Target, a helix-turn-helix transcriptional regulator: MSVDDAVTDEESAGTRRQLVALDRTVAEQADQHAITLESLLAILRSQRLDDRAARMLAIDTATTALVGLRMATDRQRRSMLEPVVGAFARLRSDLRPLERFSELDVQFVEPPATGRALPGEVAHAARAIVRSAVLAVVDAGEARRVRIQWDCDGWNLLVGIRDDGNGELTPHDDSLRPIAERVSALNGVLTVSATPGWGSSLEIRLPLDPPVEPEPLAESVRLTTREREVLHLVASGARNQTIADELGISANTVKFHVSNLLRKTEATTRAELAALAAAR

Starting minibinder: SLSPEEKAIIESAKAVVTQGENEMEADATEAIKGKFRAKGLVLAAKLAKIDGPEADFILQRVIWLLQDANS

Backbone model:
Amino acid sequence: MSVDDAVTDEESAGTRRQLVALDRTVAEQADQHAITLESLLAILRSQRLDDRAARMLAIDTATTALVGLRMATDRQRRSMLEPVVGAFARLRSDLRPLERFSELDVQFVEPPATGRALPGEVAHAARAIVRSAVLAVVDAGEARRVRIQWDCDGWNLLVGIRDDGNGELTPHDDSLRPIAERVSALNGVLTVSATPGWGSSLEIRLPLDPPVEPEPLAESVRLTTREREVLHLVASGARNQTIADELGISANTVKFHVSNLLRKTEATTRAELAALAAAR
Amino acid sequence: SLSPEEKAIIESAKAVVTQGENEMEADATEAIKGKFRAKGLVLAAKLAKIDGPEADFILQRVIWLLQDANS
């Protein structure tokens, strides 16, 4: 057996494993959809539920299934490799409406053509980071320009976001929370700098070889330490005042964290949020 | 830390950017654009040699001023 034959056999085995894994994933999704549809039919055919109760339960069932479907699709996408040029083109397309309707001049610095292909999770996080940063700049209404740069040093994706605003951004700003959470989840580094009156800058380093372990559903949603504490208490059925008392914060602050949890988990109700946390 | 010479360059660049942003509109004359193009090129070269975040921020503002002068 030649060295070339051994390498070819190993590559073929790797391809077969990938095809088997994909086929199992498709079958599992089909089974889950069938269970969801059967549940909806049972609810709608029930002679024990009035129309209002059946409608509410069906909406809850469909909403839960849709959230699960979107999380599975996001996880599958994030595990695939993505070329740097394609990830960057997708980002430009995502931001086109903001450029047209916000009067913000968004400048993109083309990434090097010779960079590594990005893991899907890193590419997804980088796009989300830039989108959150641009939206924050637009919402502040103080900058006319933002410069976005992607670069790669072989081991890290380097993201730079610089604006010409008033330079008052701080590392603890609430607008940076989604960014900091994504960076932390990928073992990256976020550096925030500003010069008052002259602009702000975000510098982000994302390792290209993030942890391989799959995350549970709730853990794949990037939550701050405080948000995790609130989520735990919501899952136990605590009301906002009880949560506030236990954590030593105001009820208004708890309401703010619950709102962020709903947004981050794409849950529409507190009950749905509690169900997502309990499924851990 | 910045030397007195480096600080002077940064303050000069801030003044030029402020003036250029006030004077340079879409219909600015070529004489106005040429003035800020010449000043901006000199200042960008000097700023590129200065380490530190303030110099980096001001350099980017000079680059944007140069882009406006060339548009």
């Amino acid at each position: 057996m030649s060295v070339d034959d051994a390498v070819t056999d190993e590559e073929s085995a790797g391809t077969r494993r990938q095809l088997v894994a994909l086929d199992r994933t498709v079958a599992e999704q089909a089974d889950q959809h069938a269970i969801t549809l059967e549940s909806l039919l049972a609810i709608l055919r029930s002679q024990r539920l009035d129309d209002r109760a059946a409608r509410m339960l069906a909406i809850d069932t469909a909403t839960t299934a849709l959230v699960g479907l979107r999380m599975a699709t996001d996880r599958q996408r994030r595990s695939m490799l993505e070329p740097v040029v394609g990830a960057f083109a997708r980002l430009r397309s995502d931001l086109r409406p903001l450029e047209r309707f916000s009067e913000l001049d968004v400048q993109f610095v083309e990434p090097p053509a010779t960079g590594r292909a990005l893991p899907g999770e890193v590419a997804h996080a980088a796009r989300a980071i830039v989108r959150s940063a641009v939206l924050a700049v637009v919402d502040a209404g103080e900058a006319r320009r933002v410069r976005i740069q992607w670069d790669c040093d072989g081991w890290n994706l380097l993201v730079g976001i610089r604006d010409d605003g008033n330079g008052e951004l701080t590392p603890h700003d609430d607008s940076l929370r989604p960014i900091a959470e994504r960076v932390s989840a990928l073992n990256g580094v976020l550096t925030v700098s500003a010069t008052p009156g002259w602009g702000s800058s975000l510098e982000i380093r994302l390792p290209l070889d993030p942890p391989v372990e799959p995350e549970p559903l709730a853990e794949s949603v990037r939550l701050t330490t405080r948000e995790r504490e609130v989520l735990h208490l919501v899952a136990s059925g605590a009301r906002n005042q009880t949560i506030a008392d236990e954590l030593g914060i105001s009820a208004n602050t708890v309401k703010f964290h619950v709102s962020n949890l709903l947004r981050k988990t794409e849950a529409t109700t507190r009950a749905e949020l509690a169900a997502l946390a309990a499924a851990r | 830390s910045l030397s007195p010479e480096e600080k002077a360059i940064i303050e000069s660049a801030k003044a030029v950017v402020t003036q250029g942003e006030n004077e340079m509109e879409a219909d600015a004359t070529e004489a106005i654009k040429g003035k800020f193009r010449a000043k901006g090129l000199v200042l960008a070269a000097k700023l590129a040699k200065i380490d530190g975040p303030e110099a980096d921020f001001i350099l980017q503002r000079v680059i944007w001023l140069l882009q406006d002068a060339n548009s």

The site is a stretch of target strands and loops that includes Gln107, Arg145 to Arg147, Arg162 to Asp164 and Ser193 to Ser201. The binder meets it mainly with helix 3, assisted by helix 1. All structures and changes in binding here are computed, with no measurement to confirm them. Each candidate carries substitutions in the binder and is compared with the baseline, the best design so far.

In the binder, Lys14 on helix 1 rests against the target's Trp198, and Gln67 on helix 3 hydrogen-bonds to the target's Gln107. Do Lys14Asp and Gln67Asp make a better or a worse predicted binder? A far worse one. No reliable placement emerges. Both aspartates are short and may fail to reach the old partners, though either could be responsible.

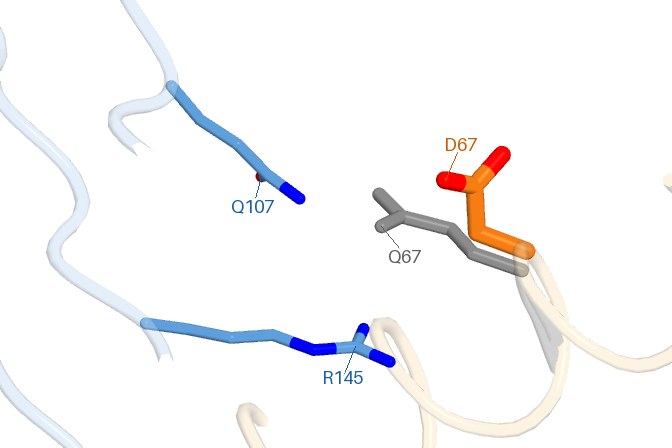
Gln67Asp overlaid on the baseline's pose near Gln107 and Arg145, with the old side chain gray, the new one orange and target residues blue. Each close-up shows one of several predicted models, with close polar atoms joined by dashes; the discussion ignores those that don't recur across predictions.

How do Ser12Asp, at a helix 1 position with no steady target contact, and Gln60Trp, where helix 3 touches the target's Arg162, change predicted affinity? They probably raise it. Trp60 reaches the target's Arg147 as well as Arg162, while Asp12 stays clear. The binder loses Glu21's salt bridge to the target's Arg144 and Asp56's backbone hydrogen bond with Arg162. An aromatic ring can stack well with arginines, but neither substitution can be credited separately. Both enter the baseline.

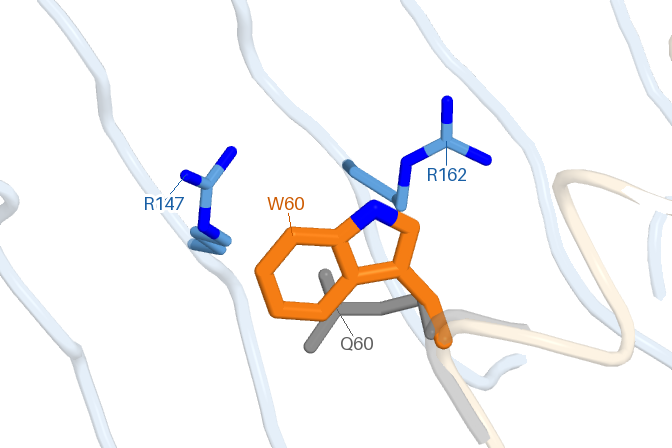
Gln60Trp beside the target's Arg147 and Arg162.

The binder's Phe57, on helix 3, covers the target's Arg162, Ser193 to Thr195 and Gly199 to Ser201, while its Gln67 bonds to Gln107. Are Phe57Lys and Gln67Lys good or bad for predicted binding? Very bad. The candidate finds no dependable position. Added positive charge may suit this arginine-rich surface poorly, and lysine is an unlikely replacement for a broad nonpolar contact.

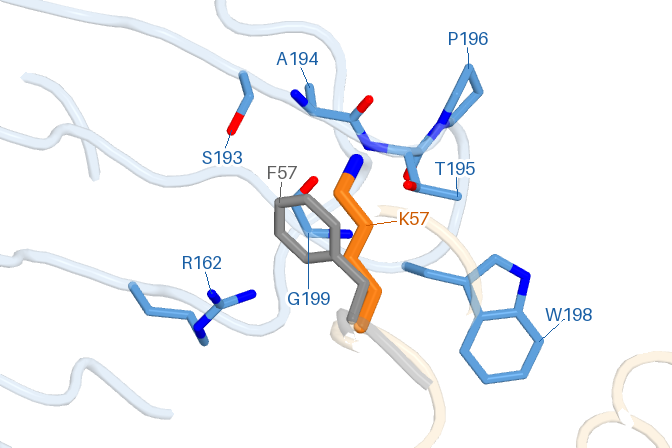
Phe57Lys overlaid on the baseline's pose near the target's Arg162, Ser193 to Pro196, Trp198 and Gly199.

Arg61, on binder helix 3, lies against the target's Asp164 and Trp198 and hydrogen-bonds to the Trp198 backbone. Does Arg61Phe give a better or a worse predicted binder? A much worse one, whose docking is uncertain. Phenylalanine offers neither a hydrogen-bond donor nor a positive charge beside Asp164, so bulk alone appears insufficient.

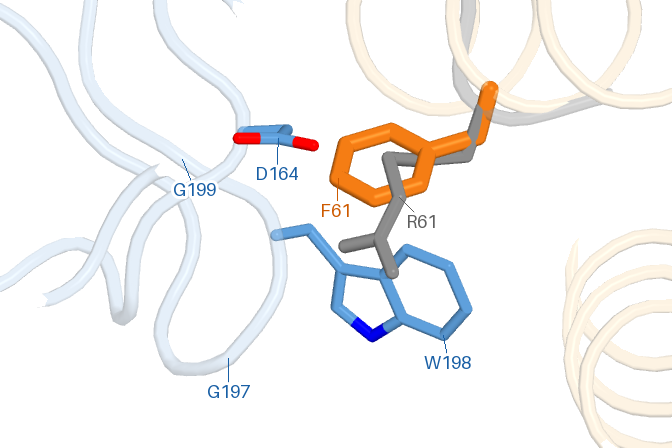
Arg61Phe near the target's Asp164 and Gly197 to Gly199.

How does Arg61Glu, replacing that same contact with the target's Asp164 and Trp198, change expected affinity? It probably lowers it sharply. No convincing complex forms. Glutamate cannot donate the hydrogen bond and would likely repel Asp164.

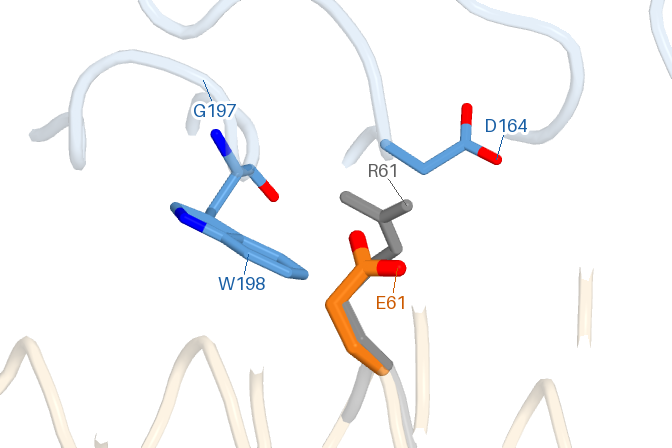
Arg61Glu overlaid on the baseline's pose near the target's Asp164, Gly197 and Trp198.

Trp64, on binder helix 3, hydrogen-bonds to the target's Gln107 and spreads over Arg145 and Arg162 to Asp164. Is Trp64Glu good or bad for modelled binding? Very bad. The binder has no well-defined placement. Despite the nearby arginines, an acid seems unable to replace the ring's broad surface and hydrogen-bond donor.

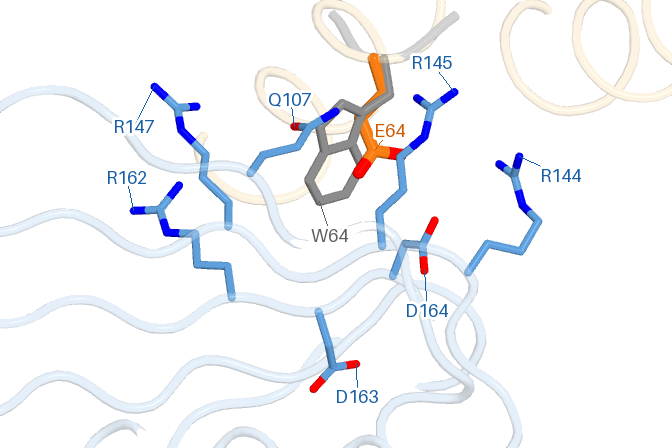
Trp64Glu among the target's Gln107, Arg144, Arg145, Arg147 and Arg162 to Asp164.

Do Trp64Met and Gln67Lys, replacing both binder residues that hydrogen-bond to the target's Gln107, make a better or a worse predicted binder? A far worse one. Its position on the target is unresolved. Methionine is nonpolar but lacks the flat ring and its donor, which may matter, although Lys67 could also contribute.

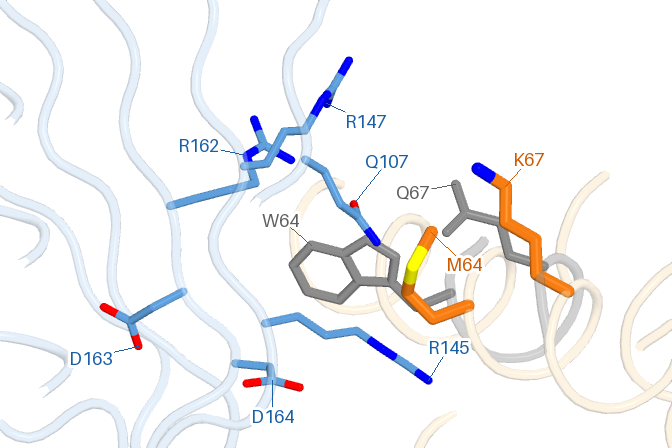
Trp64Met and Gln67Lys near the target's Gln107, Arg145, Arg147 and Arg162 to Asp164.

How does Phe57Ile, where the binder covers the target's Arg162 and the strands around Thr195 and Gly199, change predicted affinity? It probably raises it. Ile57 keeps Ala194, Thr195 and Gly199 to Ser201, gives up Arg162 and Ser193, and gains Trp198. The binder's Pro53 now touches Ser193. A compact, branched side chain plausibly fits these small target residues more snugly than a ring. Ile57 joins the baseline.

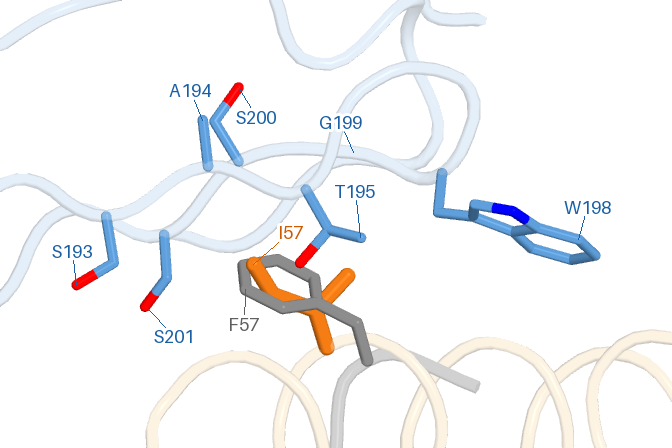
Phe57Ile against the target's Ser193 to Thr195 and Trp198 to Ser201.

On binder helix 3, Pro53 touches the target's Ser193, and Trp64 bonds to Gln107 and the Arg145 backbone while covering Asp163 and Asp164. Are Pro53His and Trp64Tyr good or bad for predicted binding? Very bad. His53 still touches Ser193, and Tyr64 keeps Arg145 and Asp164 but loses Gln107 and Asp163. The smaller ring may not span the patch, though the histidine could share the blame.

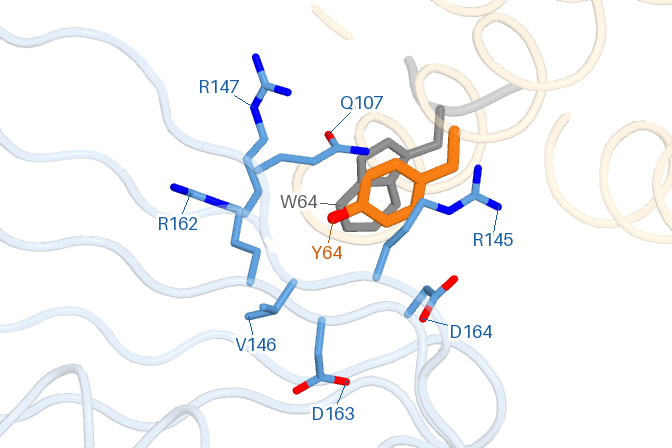
Trp64Tyr near the target's Gln107, Arg145 to Arg147 and Arg162 to Asp164.

Do Pro53Asp, beside the target's Ser193, and Arg61Met, at the contact with its Asp164 and Trp198, make a better or a worse predicted binder? A much worse one. Both new residues touch the same partners, but Met61 makes no hydrogen bond to Trp198, and the binder's Trp64 loses its backbone bond with Arg145. This suggests that arginine's charged tip matters, though Asp53 may also play a part.

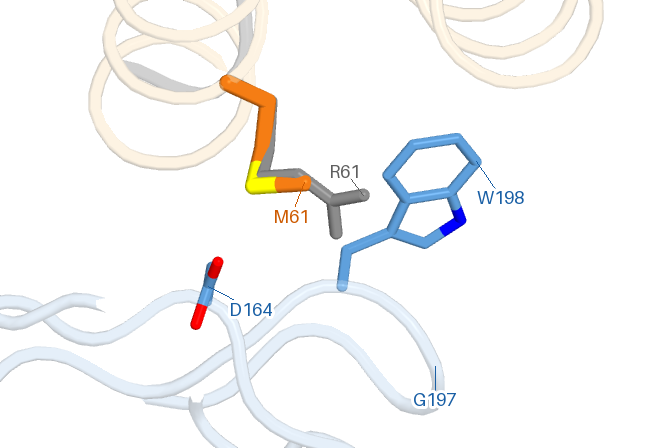
Arg61Met near the target's Asp164, Gly197 and Trp198.

The binder's Leu41, on helix 2, has no steady target contact, while its Trp60 lies against the target's Arg147 and Arg162. How do Leu41Glu and Trp60Gln change expected affinity? They probably raise it. Gln60 touches both arginines, Glu41 stays off the interface, and the binder's Trp64 gains close contact with the target's Gln107 and Val146. Position 60 evidently needs no ring. Trp64 may settle better, or extra negative charge may suit the basic site, but the two substitutions cannot be separated. Both pass into the baseline.

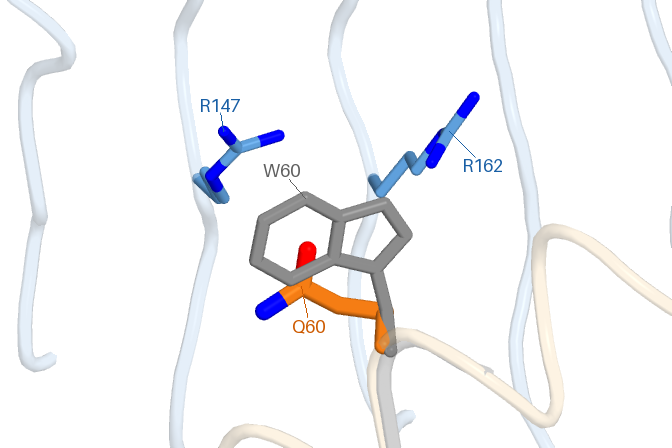
Trp60Gln beside the target's Arg147 and Arg162.

Val17, on binder helix 1, touches the target's Trp198, and Trp64 now spans Gln107, Arg145 to Arg147, Asp163 and Asp164. Are Val17Leu and Trp64Ser good or bad for modelled binding? Very bad. Leu17 still meets Trp198, but Ser64 reaches only Arg145, with a backbone hydrogen bond. Losing the ring's coverage is the likelier cause, although the leucine is not tested alone.

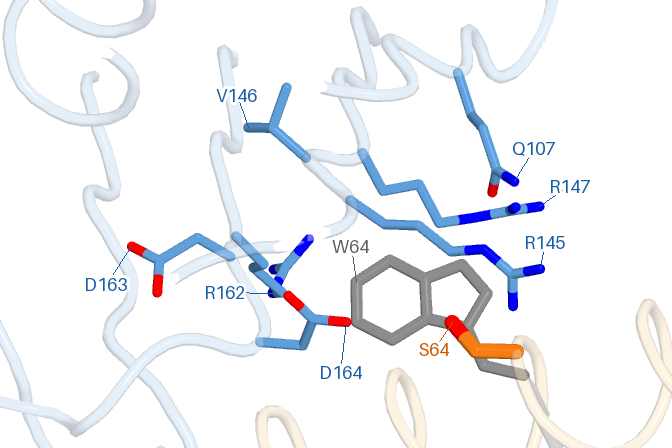
Trp64Ser near the target's Gln107, Arg145 to Arg147 and Arg162 to Asp164.

Do Val16Thr on helix 1 and Phe36Tyr on helix 2, both at positions without steady target contact, make a better or a worse predicted binder? Neither; it stays comparable. The new hydroxyl-bearing residues remain off the interface, which may explain the tolerance. The binder loses an Asp56 salt bridge to the target's Arg162 and Trp64's packing against Gln107, at no clear cost. The baseline stands.

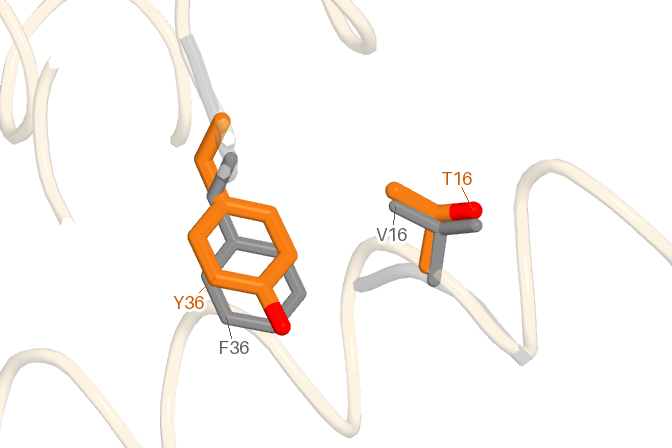
Val16Thr and Phe36Tyr, with no target residue close enough to draw.

How does Lys14Thr, where binder helix 1 leans on the target's Trp198, change predicted affinity? It probably lowers it a great deal. Thr14 still touches Trp198, while the binder's Trp64 no longer packs against Gln107. The contacts hardly explain so large a drop. Lysine's long chain and positive tip may suit the aromatic ring better, and threonine is also less favorable in a helix.

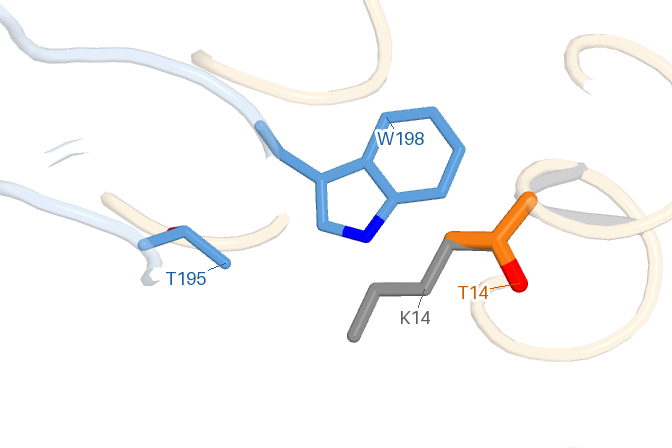
Lys14Thr near the target's Thr195 and Trp198.

On binder helix 3, Arg61 engages the target's Asp164 and Trp198, and Asp68 forms a salt bridge with its Arg145. Are Arg61Ser and Asp68Ala good or bad for expected binding? Very bad. Ser61 touches only Trp198, without the hydrogen bond, and Ala68 has no steady partner. The binder's Glu21 picks up Arg145, but its Trp64 loses Val146. The replacement salt bridge apparently cannot offset the combined losses.

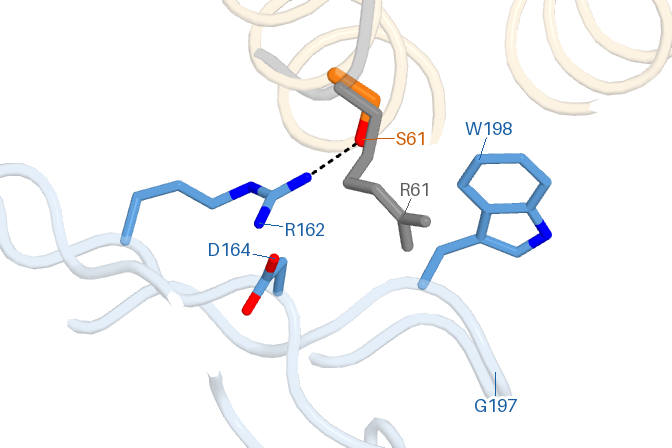
Arg61Ser near the target's Arg162, Asp164, Gly197 and Trp198.

The binder's Ile57 covers the target's Ala194, Thr195 and Trp198 to Ser201, and neighboring Ile58 touches Trp198. Do Ile57Pro and Ile58Phe make a better or a worse predicted binder? A worse one. Pro57 keeps only Thr195, while Phe58 touches Thr195 and Trp198. The binder's Pro53, Glu54 and Asp56 lose their links to the target's Ser193, Thr195 and Arg162, respectively. Proline may distort the start of helix 3, or the larger phenylalanine may push it away.

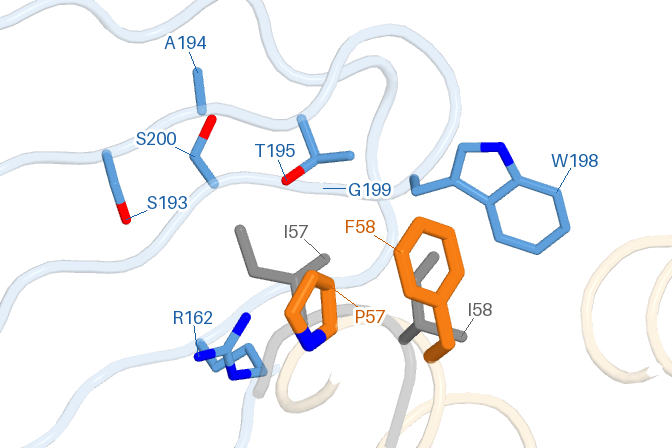
Ile57Pro and Ile58Phe near the target's Arg162, Ser193 to Thr195 and Trp198 to Ser200.

How do Lys14Ile, at the contact with the target's Trp198, and Asp68Trp, at the salt bridge with its Arg145, change predicted affinity? They probably lower it steeply. Ile14 still touches Trp198, but Trp68 finds no steady contact, and the binder's Arg61 now sits close to the like-charged Arg145. Losing the acid may leave that repulsion unbalanced, and isoleucine may share threonine's shortcomings at position 14.

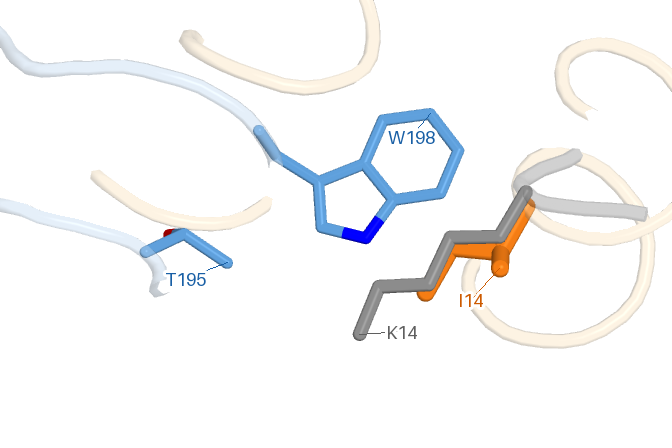
Lys14Ile near the target's Thr195 and Trp198.

The best design overall carries Ser12Asp, Leu41Glu and Phe57Ile, with glutamine back at position 60. It is predicted to bind far better than the starting design, through a confidently modelled interface.

Its sequence: SLSPEEKAIIEDAKAVVTQGENEMEADATEAIKGKFRAKGEVLAAKLAKIDGPEADIILQRVIWLLQDANS

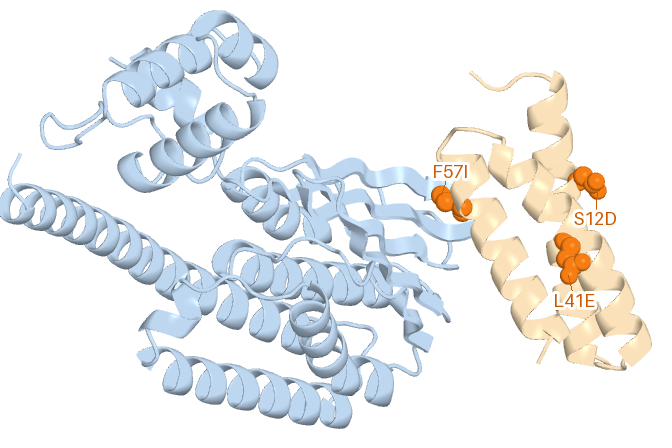
The final complex, with the target pale blue, the binder pale orange and side chains that differ from the start as orange spheres.

For this target, the predictions favor a helix carrying three main binder residues. Position 57 wants a compact nonpolar side chain, isoleucine over phenylalanine, against the target's Ala194, Thr195 and Trp198 to Ser201. Position 61 wants arginine, which lies beside Asp164 and hydrogen-bonds to the Trp198 backbone. Position 64 wants tryptophan, whose broad ring spans the patch from Gln107 to Asp164.

Around these, the predictions favor the binder's Lys14 against the target's Trp198, accompanied by Val17 and Ile58. Gln67 facing the target's Gln107 and Asp68 facing its Arg145 look worth keeping, though neither is changed alone. Position 60 accepts glutamine or tryptophan, and acids are accommodated away from the interface at 12 and 41. The predictions count against replacing Arg61 or Trp64 and against shortening Lys14. On evidence from paired substitutions only, they also discourage lysine or proline at 57, a charged residue at 67 and removal of the acid at 68.